A nanobody against a DUF3284 domain-containing protein

The target was a DUF3284 domain-containing protein from Jeotgalibaca ciconiae.

Target sequence: MVVEFKQTVRVPVAHLYKVLIQSAAYDIQQHSSQEIDDTELKGITYEKSFNQSASAEITITDQIANRSYGFQTVTPKRTFHTLYQLEEMNDKCRVVYQEELTSERKIQQINDLVMSWFMQRSKKKRLSLLFHAIEKEYQEQ

Starting nanobody (VHH): EVQLVESGGGVVQPGGSLRLSCVASRIDDEDFIIAWYRQTPGNQRDWLATIYWGDIINYADSVKGRFTVSRDNAKNTVYLQMNSLRPEDTALYYCRDYISDYWGQGTLVTVSS

Modelled complex:
């Protein structure tokens, strides 16, 4: 199953890419002791705990300056592939966000479809709010 | 309805440190994207830093390395730790929620000998 979200963000592509990469670097630093070069995140793998019984393994899978950033998230039940693709449009950035959910739990596929549909709506709203906040921050600089 | 309350301002000598707090409340929502600004008389507000969801933080070049933003979700509080303060940092400091576009009342920081 694929979630796809497209939005034009009123910031230069380099700015949005920088925000995404700084976010990735910070997350790696908070959950590991790895030394980090913001230009060479691809291949870094780290573990992130959400609570006592919930954790995920994150691997940075895509990083092309001002063009793409992506990662894989592995939980006990599911694997997620997340990809941001960026395209310069004059002084704006076209963002294509894709998230692919893979499940090996066959008996739960119907419930997964309903839950995934609800999560897609909520995630689209949160992404839109995030991008508008990034626009607001940029305009205030 | 959103309320933002800054605190922790005061008088400090050059080279000193202060920690400002922004307590954010929303009746039924805890998700804030908080930015810190400062303003001197006769000037527009200057953006300093923004903390996004997941503790993603962006800093203005003028304060990077001296100021640090952090969050305590249990207290719905965002902090601005200001180190190596200079007279030029004297200003009224505000927090702003980018989701609601509400501003706090401001807290005064004075850096003076």
């Amino acid at each position: 199953m694929v979630v796809e979200f497209k939005q034009t963000v009123r910031v230069p592509v380099a700015h949005l890419y920088k925000v995404l990469i700084q976010s990735a670097a910070y997350d790696i630093q908070q959950h590991s002791s790895q030394e980090i070069d913001d230009t060479e995140l691809k291949g870094i793998t780290y573990e992130k705990s959400f609570n006592q019984s919930a954790s995920a393994e994150i691997t940075i899978t895509d990083q092309i300056a001002n063009r793409s950033y992506g990662f894989q998230t592995v939980t006990p039940k599911r694997t997620f592939h997340t990809l941001y693709q960026l395209e310069e449009m004059n002084d704006k950035c076209r963002v294509v966000y894709q998230e692919e959910l893979t499940s090996e739990r066959k008996i739960q596929q119907i419930n997964d479809l309903v839950m995934s549909w609800f999560m897609q709506r909520s995630k689209k709203k949160r992404l839109s709010l995030l991008f508008h906040a990034i626009e607001k921050e940029y305009q205030e600089q | 309805e959103v309320q933002l309350v800054e605190s922790g301002g005061g008088v400090v000598q050059p080279g000193g440190s202060l920690r400002l707090s922004c307590v954010a409340s929303r009746i039924d929502d805890e998700d804030f994207i908080i930015a810190w600004y400062r303003q001197t008389p006769g000037n527009q507000r200057d953006w300093l830093a923004t903390i996004y969801w997941g503790d993603i933080i962006n800093y203005a070049d003028s304060v990077k390395g001296r100021f640090t933003v952090s969050r305590d979700n249990a207290k719905n509080t965002v902090y601005l730790q200001m180190n190596s303060l200079r007279p030029e940092d004297t200003a009224l400091y505000y927090c702003r929620d980018y989701i609601s576009d509400y501003w706090g009342q401001g807290t005064l920081v004075t850096v003076s000998s």

Residues are numbered sequentially along each chain, not by an antibody scheme. All structures and effects on binding were computed, not measured, and reflect how a predictive model judged the interface.

The starting nanobody lay along a target helix. Its CDR2 residues W53 and Y52 covered the stretch from target R126 to E137, while CDR3 residues I99 and Y98 met target L129, A133, K136 and E137. At either end, binder D31 paired with target R126 and binder R96 with target E140. Each design was made from the best so far, called the reference, and compared with it.

Design 1. G54E placed an acidic side chain in CDR2, where the glycine had only grazed target Y26. I would call it a predicted winner for binding. E54 found no steady partner, and framework Y37 lost touch with target E140, so the contacts did not explain the gain. G54E was carried forward.

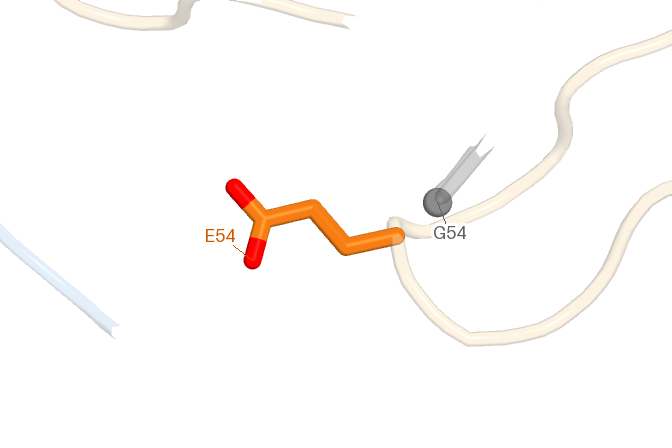
G54E, with no target residue near enough to draw; close-ups show old side chains in gray, new ones in orange and target residues in blue. Throughout, dashed lines are the polar contacts of just the one model drawn; the text goes by what most predictions agree on, which may be fewer bonds.

Design 2. Y52I and N58Y changed two CDR2 residues that donated hydrogen bonds to target E137. Y52 also rested against target L130, A133 and I134. As I read the prediction, the pair was a large loss for binding, and the nanobody could no longer be placed reliably. Removing both hydrogen bonds may have left the carboxylate poorly satisfied, although neither mutation could be blamed individually.

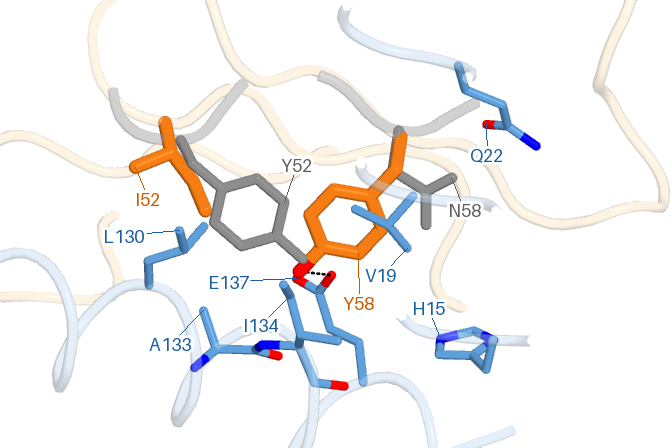
Y52I and N58Y, with target H15, V19, Q22, L130, A133, I134 and E137.

Design 3. Y59N shrank a CDR2 ring that lay against target Y26, and R96S removed a CDR3 arginine that paired with target E140 but sat near the like charge of target K136. Together they did not alter the predicted association. N59 only brushed target Q22, S96 had no steady partner, and binder Y98 lost contacts. Possibly in compensation, binder Y37 formed a hydrogen bond to target E140 and binder I51 reached target Y26. The reference stood.

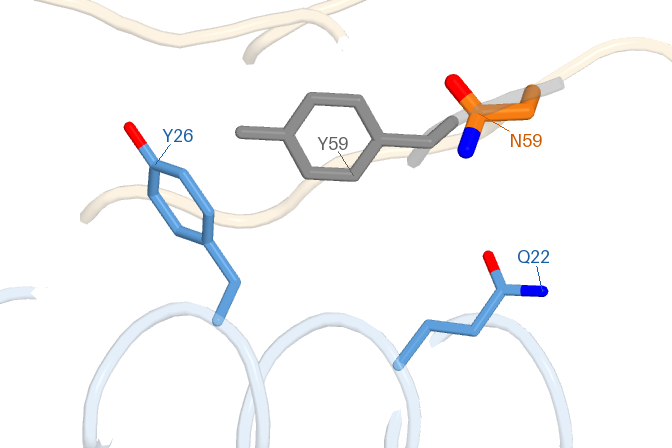
Y59N, with target Q22 and Y26.

Design 4. Y52M and W53S replaced adjacent CDR2 aromatics. Y52 had spanned target L130 to E137, and W53 had leaned on target R126 and L130. Under these mutations the interface was predicted to become much weaker, and no dependable complex emerged. A flexible methionine and a small serine probably could not cover the helix as the rings had.

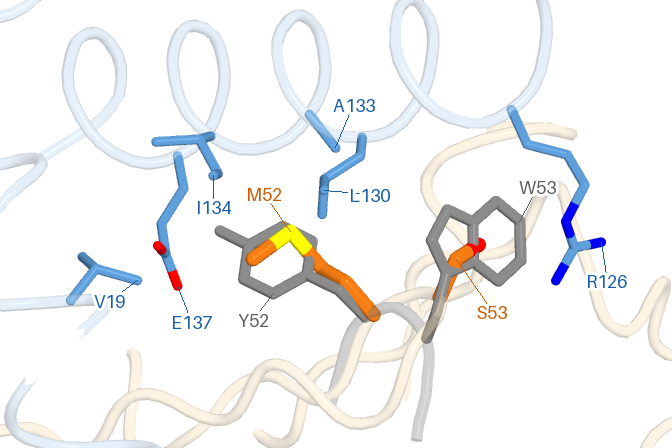
Y52M and W53S laid onto the earlier design's pose, with target V19, R126, L130, A133, I134 and E137.

Design 5. Y52L exchanged the same tyrosine for leucine, and I57L altered a CDR2 residue whose backbone was hydrogen-bonded to target S23. The variant was expected to bind far less tightly than the reference, and its position was uncertain. Since leucine could in principle keep a backbone bond, suspicion fell mainly on position 52.

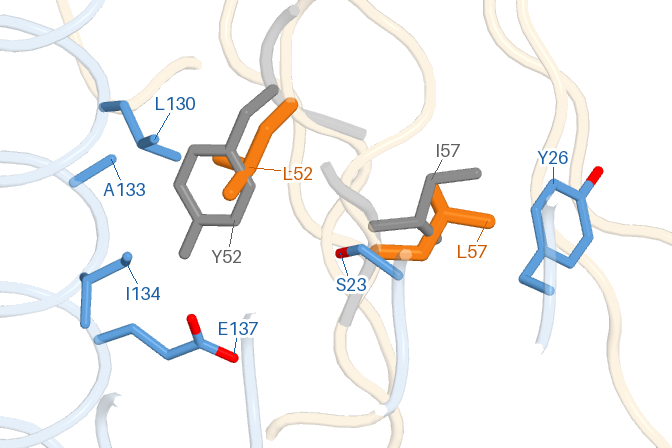
Y52L and I57L, with target S23, Y26, L130, A133, I134 and E137.

Design 6. Y52L was made alone, removing the ring from target L130, A133 and I134 and the hydroxyl from target E137. We would expect binding far weaker than the reference's, and again no binding mode was settled. This mutation was therefore enough to account for the previous result. Hydrophobicity alone apparently did not suffice here, though the contributions of ring and hydroxyl were not separated.

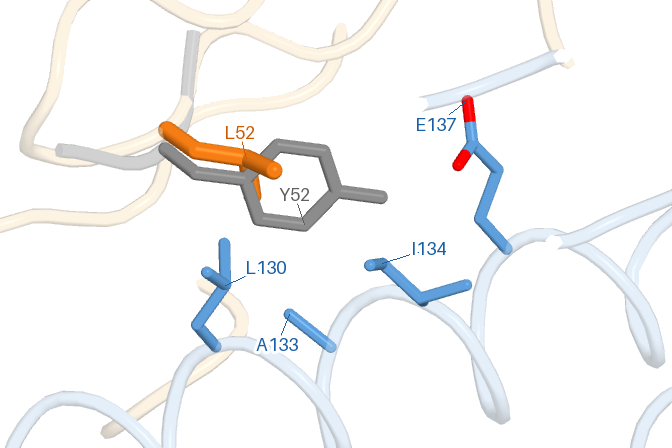
Y52L, with target L130, A133, I134 and E137.

Design 7. R96M and I99M put methionines into CDR3, where R96 had formed a salt bridge with target E140 and I99 had touched target L129. I would call the pair a heavy predicted loser, with no trustworthy placement on the target. The missing salt bridge was an incomplete explanation, because design 3 had given it up without a net cost. Methionine's bulk or flexibility may have disturbed the loop.

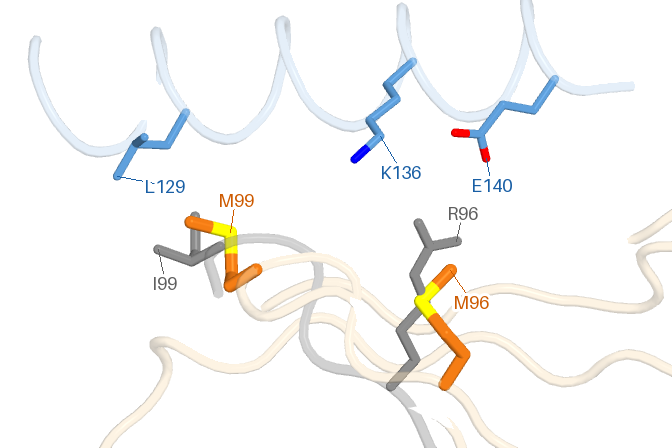
R96M and I99M, with target L129, K136 and E140.

Design 8. Y52L was combined with W53R, which replaced the indole lying against target R126 and L130. The prediction amounted to a large loss for binding, and the complex was left undefined. An arginine beside target R126 might be repelled, but Y52L had been just as disruptive alone, so little could be learned about W53R.

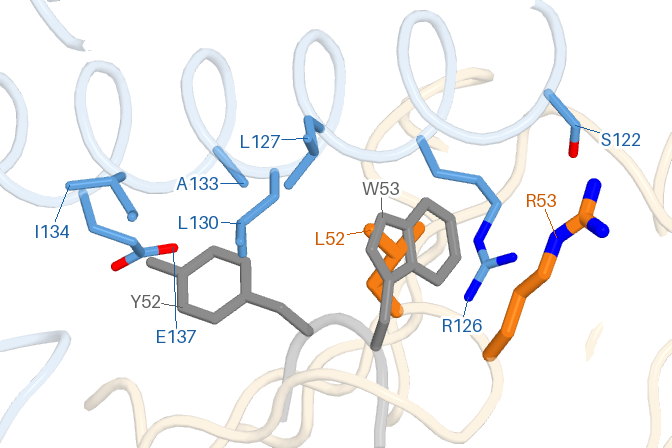
Y52L and W53R, with target S122, R126, L127, L130, A133, I134 and E137.

Design 9. I56L reshaped a CDR2 side chain touching target L130. Y98R replaced a CDR3 ring that contacted target A133 and E137 and was hydrogen-bonded through its backbone to target K136. Together they greatly strengthened the predicted association. L56 reached target L20 as well as L130. R98 kept the backbone bond and added a salt bridge to target E140, despite the nearby positive charge of K136, while binder I99 slipped off target L129. Fuller hydrophobic contact and better charge pairing could both have helped, and both mutations were carried forward.

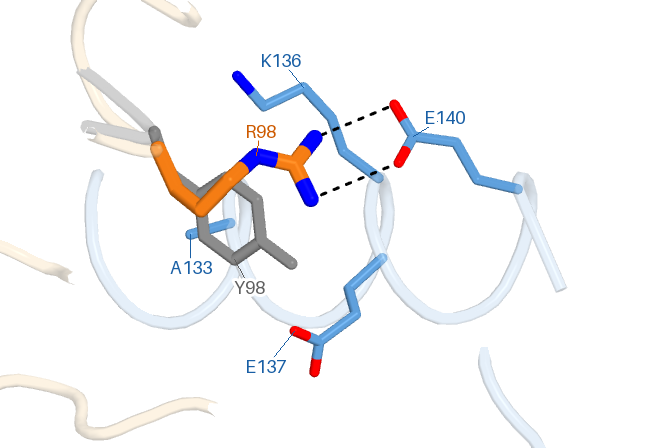
Y98R, with target A133, K136, E137 and E140.

Design 10. D55G removed a CDR2 aspartate that paired with target K48 while lying near the acidic target D27. I99P changed a CDR3 residue now only skimming target L129 and K136. The modelled interface became weaker. G55 scarcely reached target S23 and P99 made no lasting contact. Leaving position 55 without a side chain, or constraining CDR3 with proline, could have been responsible. Neither was kept.

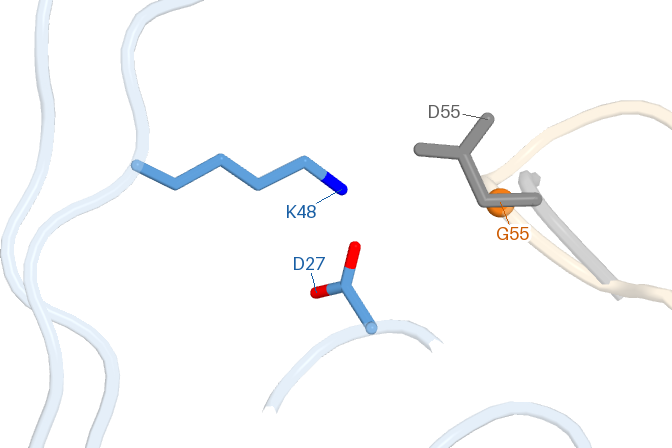
D55G, with target D27 and K48.

Design 11. N58K and R96K introduced lysines where CDR2 N58 now touched target V19 and CDR3 R96 paired with target E140. The variant was predicted to bind much less tightly than the reference, and could not be positioned with any certainty. K58 may have been unwelcome near target V19 and K18, and K96, though still positive, lacked arginine's broad hydrogen-bonding head. Their effects could not be separated.

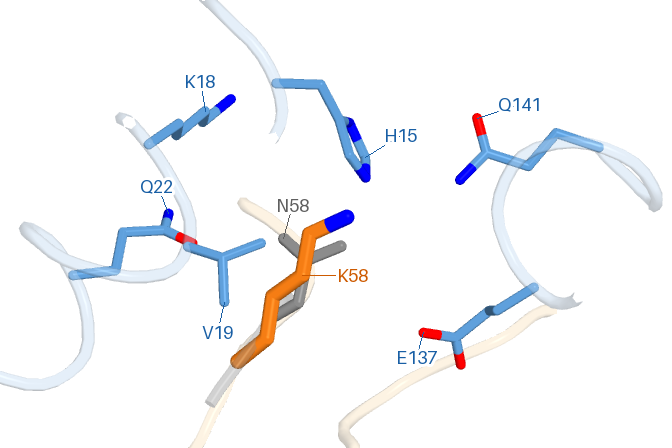
N58K, with target H15, K18, V19, Q22, E137 and Q141.

Design 12. Y52D put an acid in place of the ring over target L130, A133 and I134, and D101E lengthened a CDR3 residue paired with target K136. Expected binding was far below the reference's, with no credible arrangement of the two proteins. A carboxylate on a hydrophobic patch beside target E137 was the likelier cause, consistent with the other replacements of Y52.

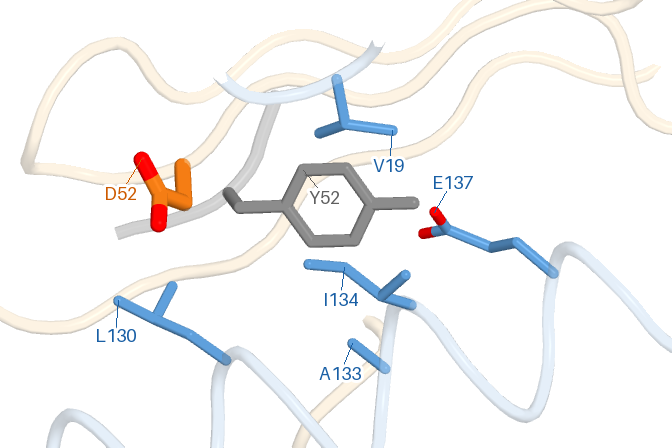
Y52D, with target V19, L130, A133, I134 and E137.

Design 13. W53F and N58F installed phenylalanines in CDR2, where W53 had covered target R126, L129 and L130, and N58 had touched target V19. I would call this pair a predicted winner. F53 preserved the tryptophan's contacts, while F58 spread across target H15, K18, V19 and Q22. Binder R98 gained a salt bridge to target E137 as framework W47 withdrew from that residue. The broader coverage at position 58 was a plausible source of the gain, but it was not tested alone. Both mutations entered the reference.

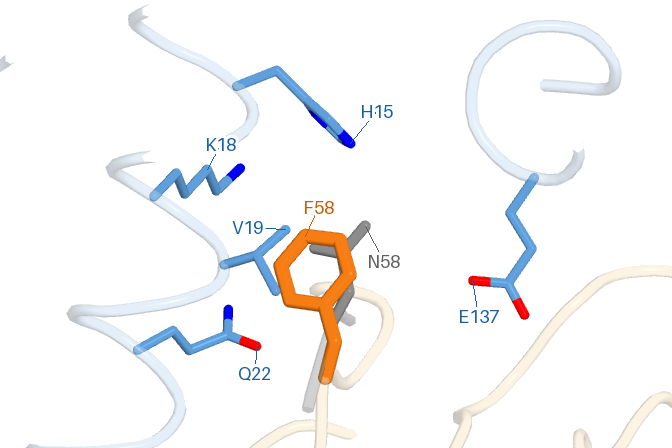
N58F, with target H15, K18, V19, Q22 and E137.

Design 14. F53D replaced the ring lying on target R126, L129 and L130 with a short acid. The computed result was a large loss for binding. D53 formed a salt bridge with target R126 but gave up both leucines. Neighboring binder E54 also lost the salt bridges it had by then acquired with target K123 and R126. The new ion pair apparently could not repay the loss of hydrophobic cover and of its neighbor's interactions.

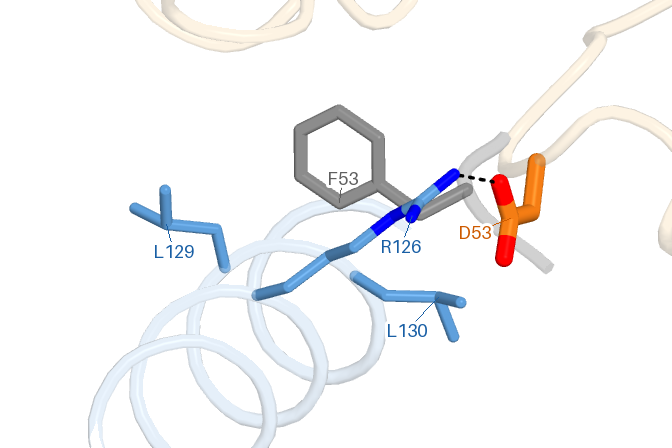
F53D, with target R126, L129 and L130.

Design 15. D55L removed the salt bridge to target K48, and F58L removed the ring spanning target H15, K18, V19 and Q22. The predicted association was essentially unchanged. L55 found target L130, which binder F53 relinquished, and L58 retained only target V19 and Q22. New hydrophobic contact may have offset the losses, suggesting that the K48 salt bridge was replaceable. The reference was retained.

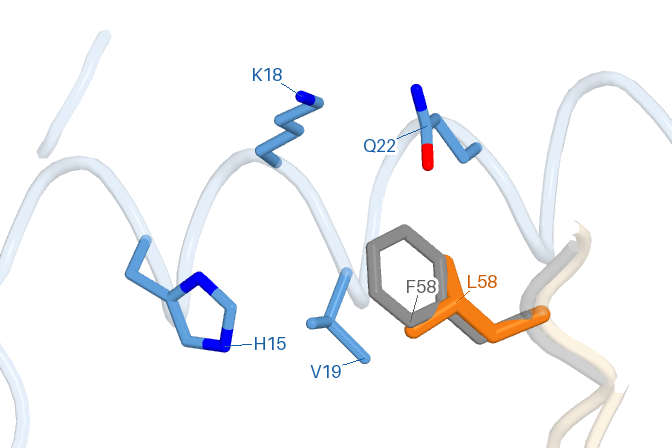
F58L, with target H15, K18, V19 and Q22.

Design 16. L56F enlarged the CDR2 side chain that touched target L20 and L130. The modelled interface became neither stronger nor weaker. F56 kept both leucines and added target S23, but binder F53 lost target L130 and binder I99 lost target L129. The ring seemed to redistribute contact rather than add to it, and was not adopted.

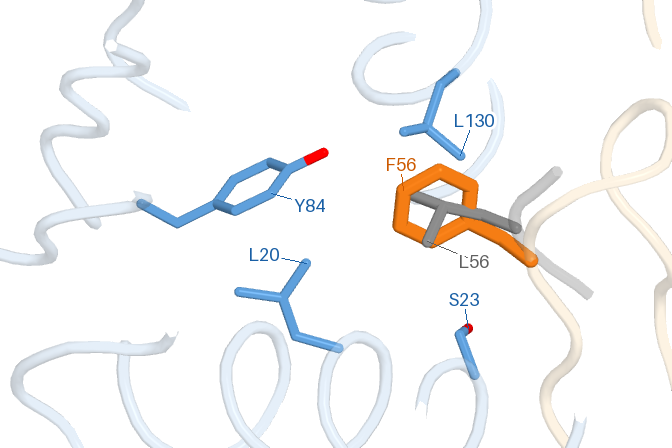
L56F, with target L20, S23, Y84 and L130.

Design 17. F58L again removed the ring over target H15, K18, V19 and Q22, this time with I99M at the CDR3 contact with target L129. The variant was expected to bind less tightly than the reference. L58 held only target K18 and V19. M99 still met target L129, although binder I33 no longer did. Reduced coverage at position 58 may have gone uncompensated here, unlike in design 15, but methionine could also have contributed.

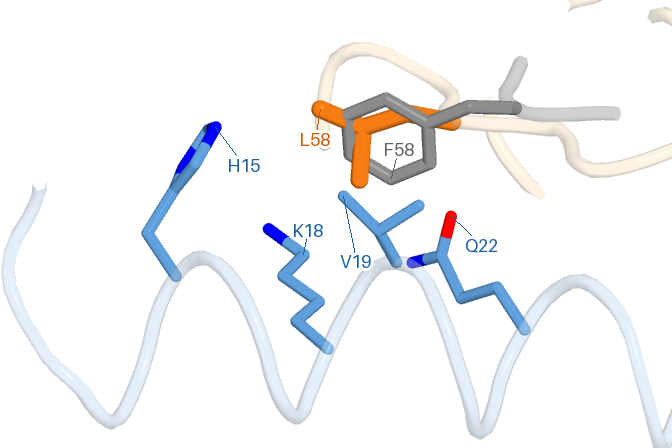
F58L, with target H15, K18, V19 and Q22.

The best overall was design 13, which carried W53F, G54E, I56L, N58F and Y98R. It was predicted to bind far better than the starting nanobody, through a confidently modelled interface.

Final sequence: EVQLVESGGGVVQPGGSLRLSCVASRIDDEDFIIAWYRQTPGNQRDWLATIYFEDLIFYADSVKGRFTVSRDNAKNTVYLQMNSLRPEDTALYYCRDRISDYWGQGTLVTVSS

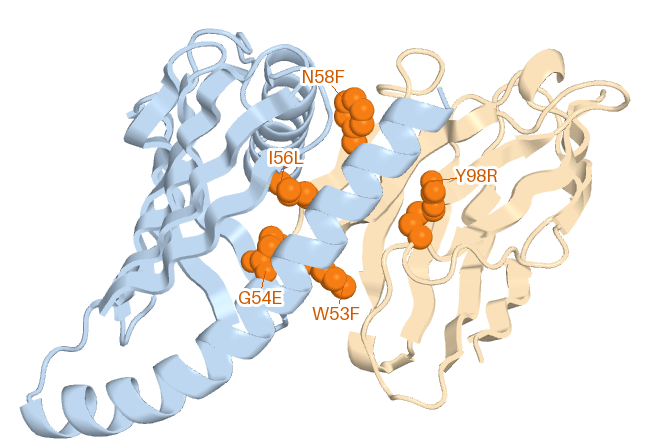
The final complex, with the target in pale blue, the binder in pale orange and side chains that differ from the start as orange spheres.

The predictions favored a hydrophobic center supplied by CDR2. They most clearly favored tyrosine at binder position 52, covering target L130, A133 and I134 and hydrogen-bonding to E137. Position 53 suited an aromatic ring over target R126, L129 and L130. Position 56 accommodated leucine or phenylalanine against target L20 and L130, and phenylalanine at 58 gave the broadest coverage of the helix around target V19. The evidence for 58 came only from paired mutations.

Around this center, the favored design matched the target's charges. Binder D31 and E54 faced the basic patch at target K123 and R126, while binder R96 and R98 faced the acidic patch at E137 and E140, and binder D101 paired with target K136. Individual salt bridges could sometimes be traded away, as at binder positions 55 and 96. The predictions argued most strongly against replacing Y52 or exchanging the ring at 53 for an acid. Less certainly, they discouraged lysine at 58, lysine or methionine at 96, glycine at 55, and proline or methionine at 99.